Student: The target is bovine lymphotoxin-alpha, THD domain: PAAHLVGDPSTQDSLRWRANTDRAFLRHGFSLSNNSLLVPTSGLYFVYSQVVFSGRGCFPRATPTPLYLAHEVQLFSPQYPFHVPLLSAQKSVCPGPQGPWVRSVYQGAVFLLTRGDQLSTHTDGISHLLLSPSSVFFGAFAL

The starting minibinder is: SEDEEDAQDILEIMAAMSAEMARDFMLELLRGARQYANGPGGEEFLRRIFRIVEVFEEDVRGVNPYLERVAREVIREVEELQREHRRRQ

The predicted pose of the binder on its target:
Amino acid sequence: PAAHLVGDPSTQDSLRWRANTDRAFLRHGFSLSNNSLLVPTSGLYFVYSQVVFSGRGCFPRATPTPLYLAHEVQLFSPQYPFHVPLLSAQKSVCPGPQGPWVRSVYQGAVFLLTRGDQLSTHTDGISHLLLSPSSVFFGAFAL
Amino acid sequence: SEDEEDAQDILEIMAAMSAEMARDFMLELLRGARQYANGPGGEEFLRRIFRIVEVFEEDVRGVNPYLERVAREVIREVEELQREHRRRQ
Repeated sequence: PAAHLVGDPSTQDSLRWRANTDRAFLRHGFSLSNNSLLVPTSGLYFVYSQVVFSGRGCFPRATPTPLYLAHEVQLFSPQYPFHVPLLSAQKSVCPGPQGPWVRSVYQGAVFLLTRGDQLSTHTDGISHLLLSPSSVFFGAFAL
Repeated sequence: SEDEEDAQDILEIMAAMSAEMARDFMLELLRGARQYANGPGGEEFLRRIFRIVEVFEEDVRGVNPYLERVAREVIREVEELQREHRRRQ
């Protein structure tokens, strides 16, 4: 089983995953539902995701504060009615240099998953996402 | 075969990765191999990890010397884990 999803650039107020492009796929039983990957068989999986954040700069304002960005991959198992973080990363930018900035967040690791588990993401900083297929993706494959 | 289909899927995923991501991917595979080698099905798991990194090494051979070296080091480490696993049998 293998899945590779890319971010949908047509939705600027949310991060929607899609599999219906040349750069994305669902294979060998993976499915995408409710913006989540449904794990088709129990076993060890490599689970990964990347997002890229960007901005035009950090301008002085009346009260400059840091911009906090985050991206998390979450697990929901049918046996336990709550999401569990599997991969989590945070970045802060601003106040700081006035120029354009880019921050990428790539995470991946091996996890033991059960058939019926769901993998999803949560992102803080949606308005700063640089949505291209090579920059924003989410996937898993069995080992 | 099933192994060849899996390798092709992985190569497509890795084509989306930068060199730094591919290195980190291979290092996380090795970390997983170390963590799960002694559990149920560990021998099969090690064999699959070995095959994945071997396919990747073949893909970058002569193209990216840095990734080639990383892949070869990971292969060597996984081979050692396989030898350790057999000694415990």

Tutor: Every structure and outcome here is a computed prediction, not a laboratory measurement.

Student: Binder E28, in helix 2, rests against target F46 and A109. True or false: E28L costs some predicted binding.

Tutor: True, predicted binding drops, so the start remains the working design. The leucine meets target F46 and G108, while binder L29 loses target L143. Hydrogen bonds appear elsewhere, so the contacts don't clearly explain the drop.

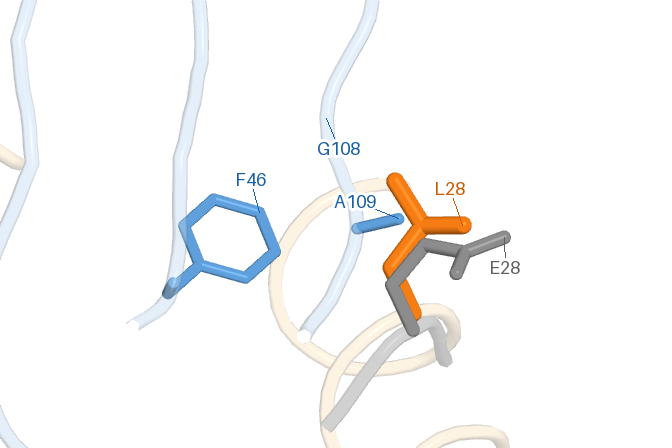
E28L beside target F46, G108 and A109, with the old side chain gray, the new one orange and target residues blue. The close-ups each come from a single predicted structure, whose polar contacts are dashed; only those that persist from model to model count as bonds in the text.

Student: Binder L29, also in helix 2, touches target L143. Following L29Y, how does the mutant compare with the working design?

Tutor: It is predicted to bind far worse and is set aside. The tyrosine cannot be placed reliably, so its contacts are unknown. Its large ring may not fit the space that leucine occupies.

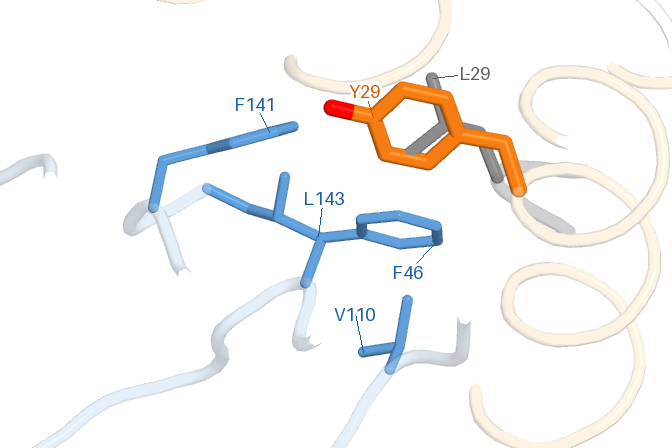
L29Y with target F46, V110, F141 and L143.

Student: In helix 3, binder F45 lies against target L44 and L143. Where does F45V stand?

Tutor: Ahead in predicted binding, and it becomes the working design. Valine keeps only target L44. Binder L29 shifts from target L143 to F46, and binder E28 reaches target G108. A smaller hydrophobic residue here may let helix 2 settle more comfortably.

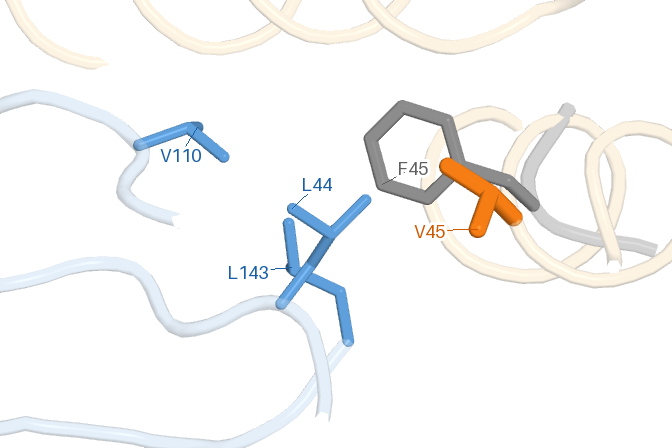
F45V with target L44, V110 and L143.

Student: Binder M21, in helix 2, contacts target Q50, Y106 and F137. True or false: M21A weakens predicted binding.

Tutor: False; the predicted gain is large, and the swap is kept. Alanine touches only target Y106, but binder I10, I13 and M17 pick up target F141, H4 and Y106, respectively. The long methionine probably holds the neighboring binder surface away from the target.

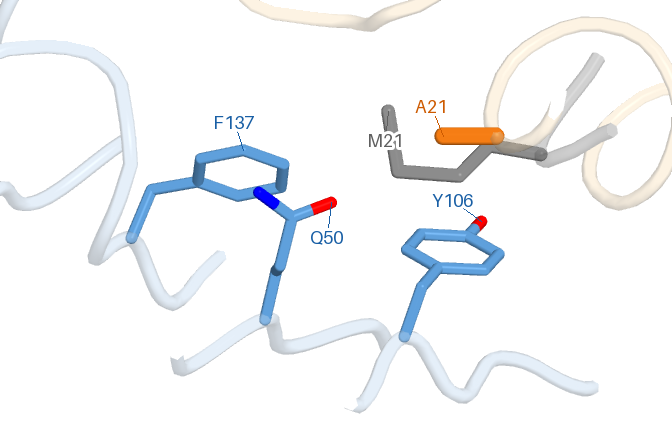
M21A with target Q50, Y106 and F137.

Student: Binder E28 now touches target F46 and hydrogen-bonds to target Y106 and the G108 backbone. Further along helix 2, binder Y36 covers target L44 and V110. Following E28H and Y36L together, how does binding compare?

Tutor: It is computed to be far worse, and neither swap stays. Histidine keeps the same neighbors without the hydrogen bonds, leucine loses target L44, and binder helix 1 sheds contacts. Any of these could matter, and the blame can't be assigned to one swap.

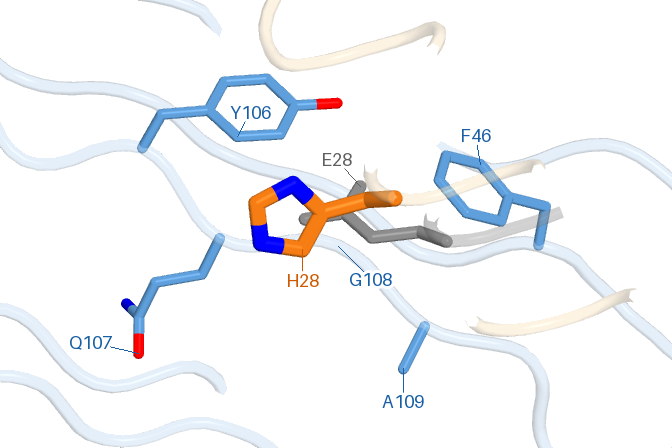
E28H with target F46, Y106, Q107, G108 and A109.

Student: Binder E5, in helix 1, only grazes target H28. Where does E5N stand against the working design?

Tutor: Level in predicted binding, so E5 stays. Asparagine makes no lasting target contact, and binder I13 loses target H4. Position 5 seems too peripheral to contribute much.

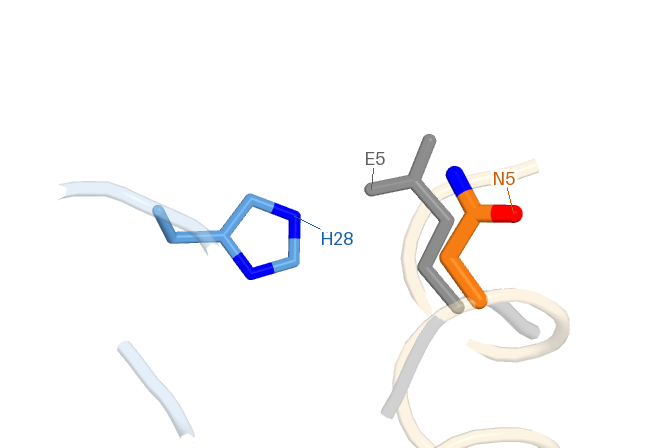
E5N with target H28.

Student: Binder D6, in helix 1, has no stable target contact, while binder F25, in helix 2, sits against target F46 and F141. True or false: D6I with F25T costs predicted binding.

Tutor: False; predicted binding improves, and both swaps join the working design. I6 just brushes target A142. T25 keeps target F46 and hydrogen-bonds to target Y106, including through backbone, while binder M17 gains target Y48 and F137. Threonine's small, hydroxyl-bearing side chain plausibly suits the tyrosine, though this mutant alone can't separate the swaps.

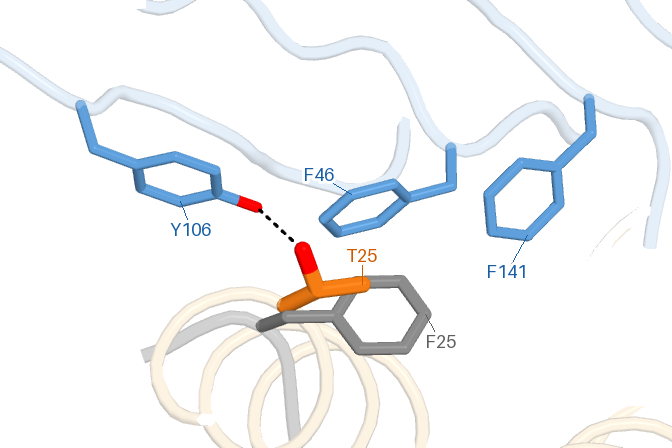
Binder F25T with target F46, Y106 and F141.

Student: Binder S18, in the loop after helix 1, lightly touches target S134. Following S18P, how does the mutant compare?

Tutor: It is expected to bind comparably and isn't adopted. Proline settles against target S134 and F137, but the backbone hydrogen bond between binder T25 and target Y106 disappears. The gain and loss may cancel.

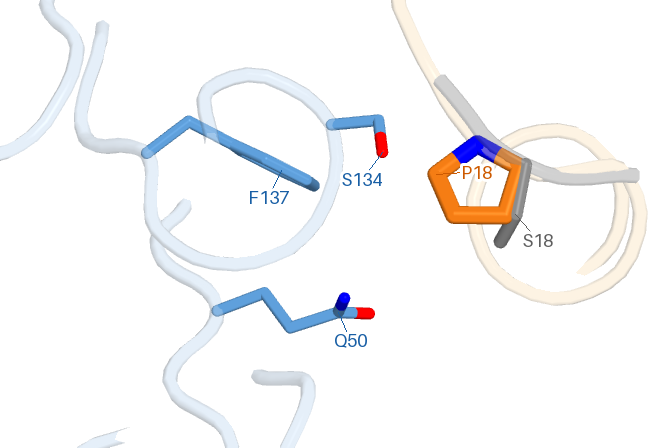
S18P with target Q50, S134 and F137.

Student: Binder A15, in helix 1, scarcely reaches target R23. Where does A15R stand?

Tutor: Level with the working design in modelled binding, so alanine stays. A backbone hydrogen bond forms with target R23, but bringing two positive side chains near each other may offset any benefit.

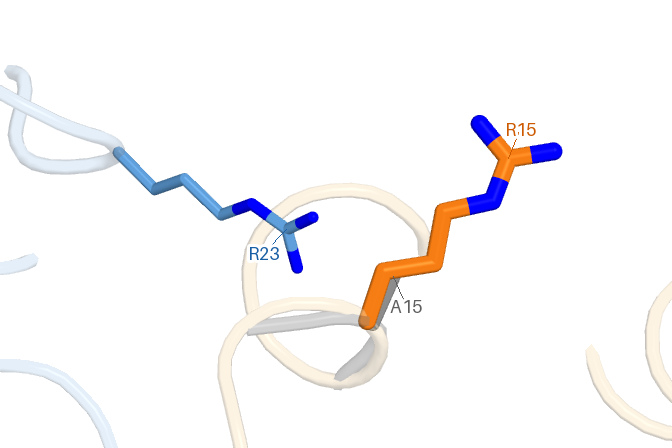
A15R with target R23.

Student: Binder S18 skims target S134, and binder E28 now rests on target F46 and G108. True or false: combining S18P and E28L costs predicted binding.

Tutor: False; predicted binding holds, and the working design is unchanged. Proline again meets target S134 and F137, leucine adds target Y106, and binder T25 loses its backbone hydrogen bond. Since E28L hurts the starting design, its effect apparently depends on the surrounding swaps.

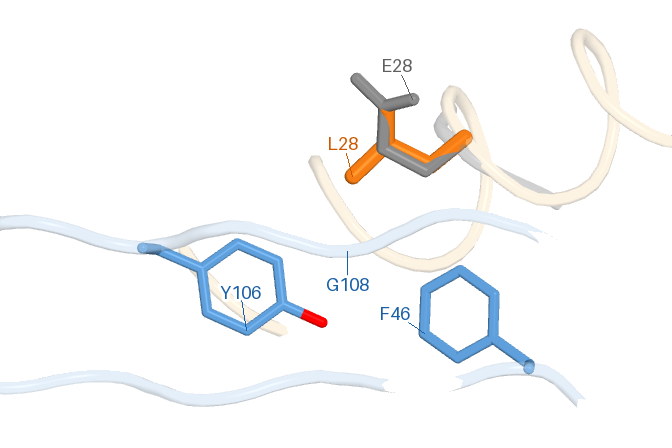
E28L with target F46, Y106 and G108.

Student: Binder Y36 still lies across target L44 and V110. Following Y36M, how does binding compare?

Tutor: It is predicted to be about the same, and tyrosine stays. Methionine reaches both target residues, which suggests that this patch needs hydrophobic coverage more than a ring or a hydroxyl.

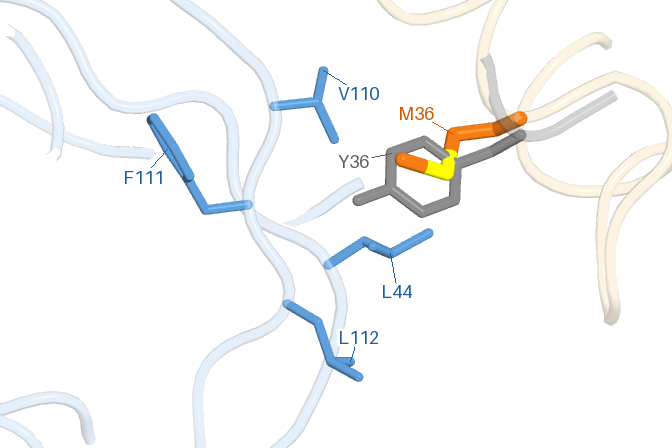
Y36M with target L44, V110, F111 and L112.

Student: Binder T25 touches target F46 and hydrogen-bonds to target Y106. Where does the reversal, T25F, stand?

Tutor: Far behind in predicted binding, so threonine stays. Phenylalanine contacts target F46, Y48, Y106 and F141 but loses threonine's hydrogen bonds. Binder E12 also loses its salt bridge to target R27, and binder M17 loses target Y48. Because binder I6 remains, this mutant isolates the value of T25. The ring probably displaces neighboring interactions even as it makes its own.

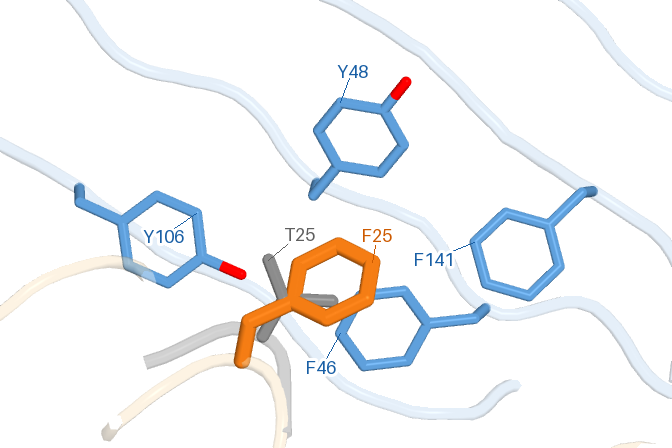
T25F with target F46, Y48, Y106 and F141.

Student: Binder M26, in helix 2, makes no consistent contact with the target. True or false: M26L sacrifices predicted binding.

Tutor: False; predicted binding is retained, though the swap isn't carried forward. Leucine doesn't engage the target either, and exchanging similar hydrophobic residues outside the interface likely matters little.

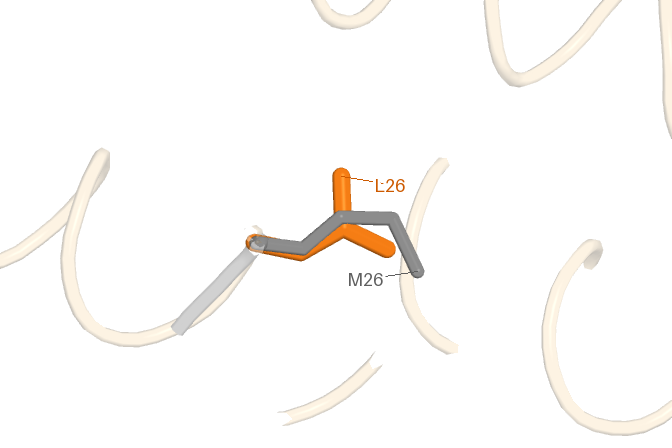
M26L, with no target residue near enough to draw.

Student: Binder I49, in helix 3, leans on target L143. Following I49V, how does the mutant compare?

Tutor: Its computed binding is similar, and isoleucine stays. The shorter valine only just reaches target L143, so close packing from this position seems dispensable.

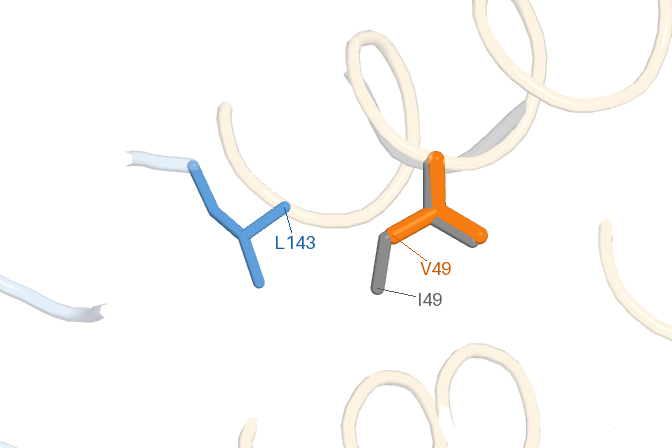
I49V with target L143.

Student: Binder E28 still contacts target F46 and G108. Where does E28S stand?

Tutor: Level in predicted binding, so glutamate stays. Serine keeps both contacts and hydrogen-bonds to the target G108 backbone. That may compensate for losses at target Y106, which gives up its contact with binder A21 and its backbone hydrogen bond with binder T25.

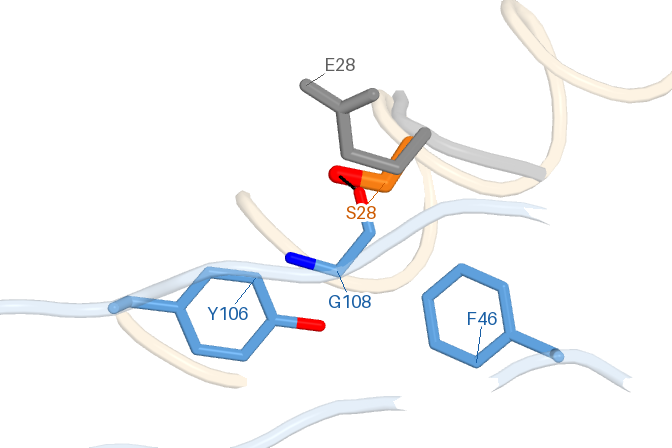
E28S with target F46, Y106 and G108.

Student: Which design ranks best overall?

Tutor: The one carrying D6I, M21A, F25T and F45V. It is predicted to bind far better than the start, with a confidently modelled interface.

Its sequence is: SEDEEIAQDILEIMAAMSAEAARDTMLELLRGARQYANGPGGEEVLRRIFRIVEVFEEDVRGVNPYLERVAREVIREVEELQREHRRRQ

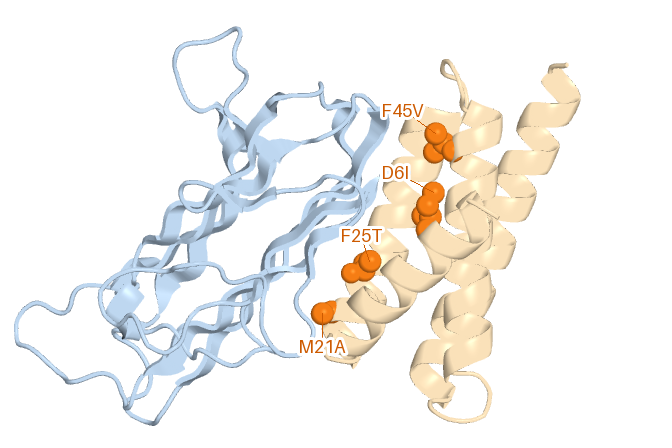
The whole final complex, with the target pale blue, the binder pale orange and the side chains from D6I, M21A, F25T and F45V as orange spheres.

Student: What does this target want from a binder?

Tutor: The predictions favor compact side chains on helix 2 facing target F46 and Y106: alanine at binder position 21 and a hydrogen-bonding threonine at 25. Leucine suits binder position 29, against target F46 and F141. Tyrosine or methionine at binder position 36 covers target L44 and V110, and valine is preferred to phenylalanine at binder position 45.

Around that center, hydrophobic binder I10, I13 and M17 cover target aromatics including Y48, F137 and F141. Acidic binder D9 and E12 pair with target R27, and binder R48 hydrogen-bonds to the target L143 backbone, though no swap tests these binder residues. Binder positions 5, 15, 18, 26 and 49 tolerate the swaps tried, while 28 accepts serine and, in some settings, leucine.

The predictions argue against methionine at binder position 21, phenylalanine at 25, tyrosine at 29, and E28H paired with Y36L. On this aromatic surface, they often favor a smaller residue that appears to leave room for its neighbors to make contact.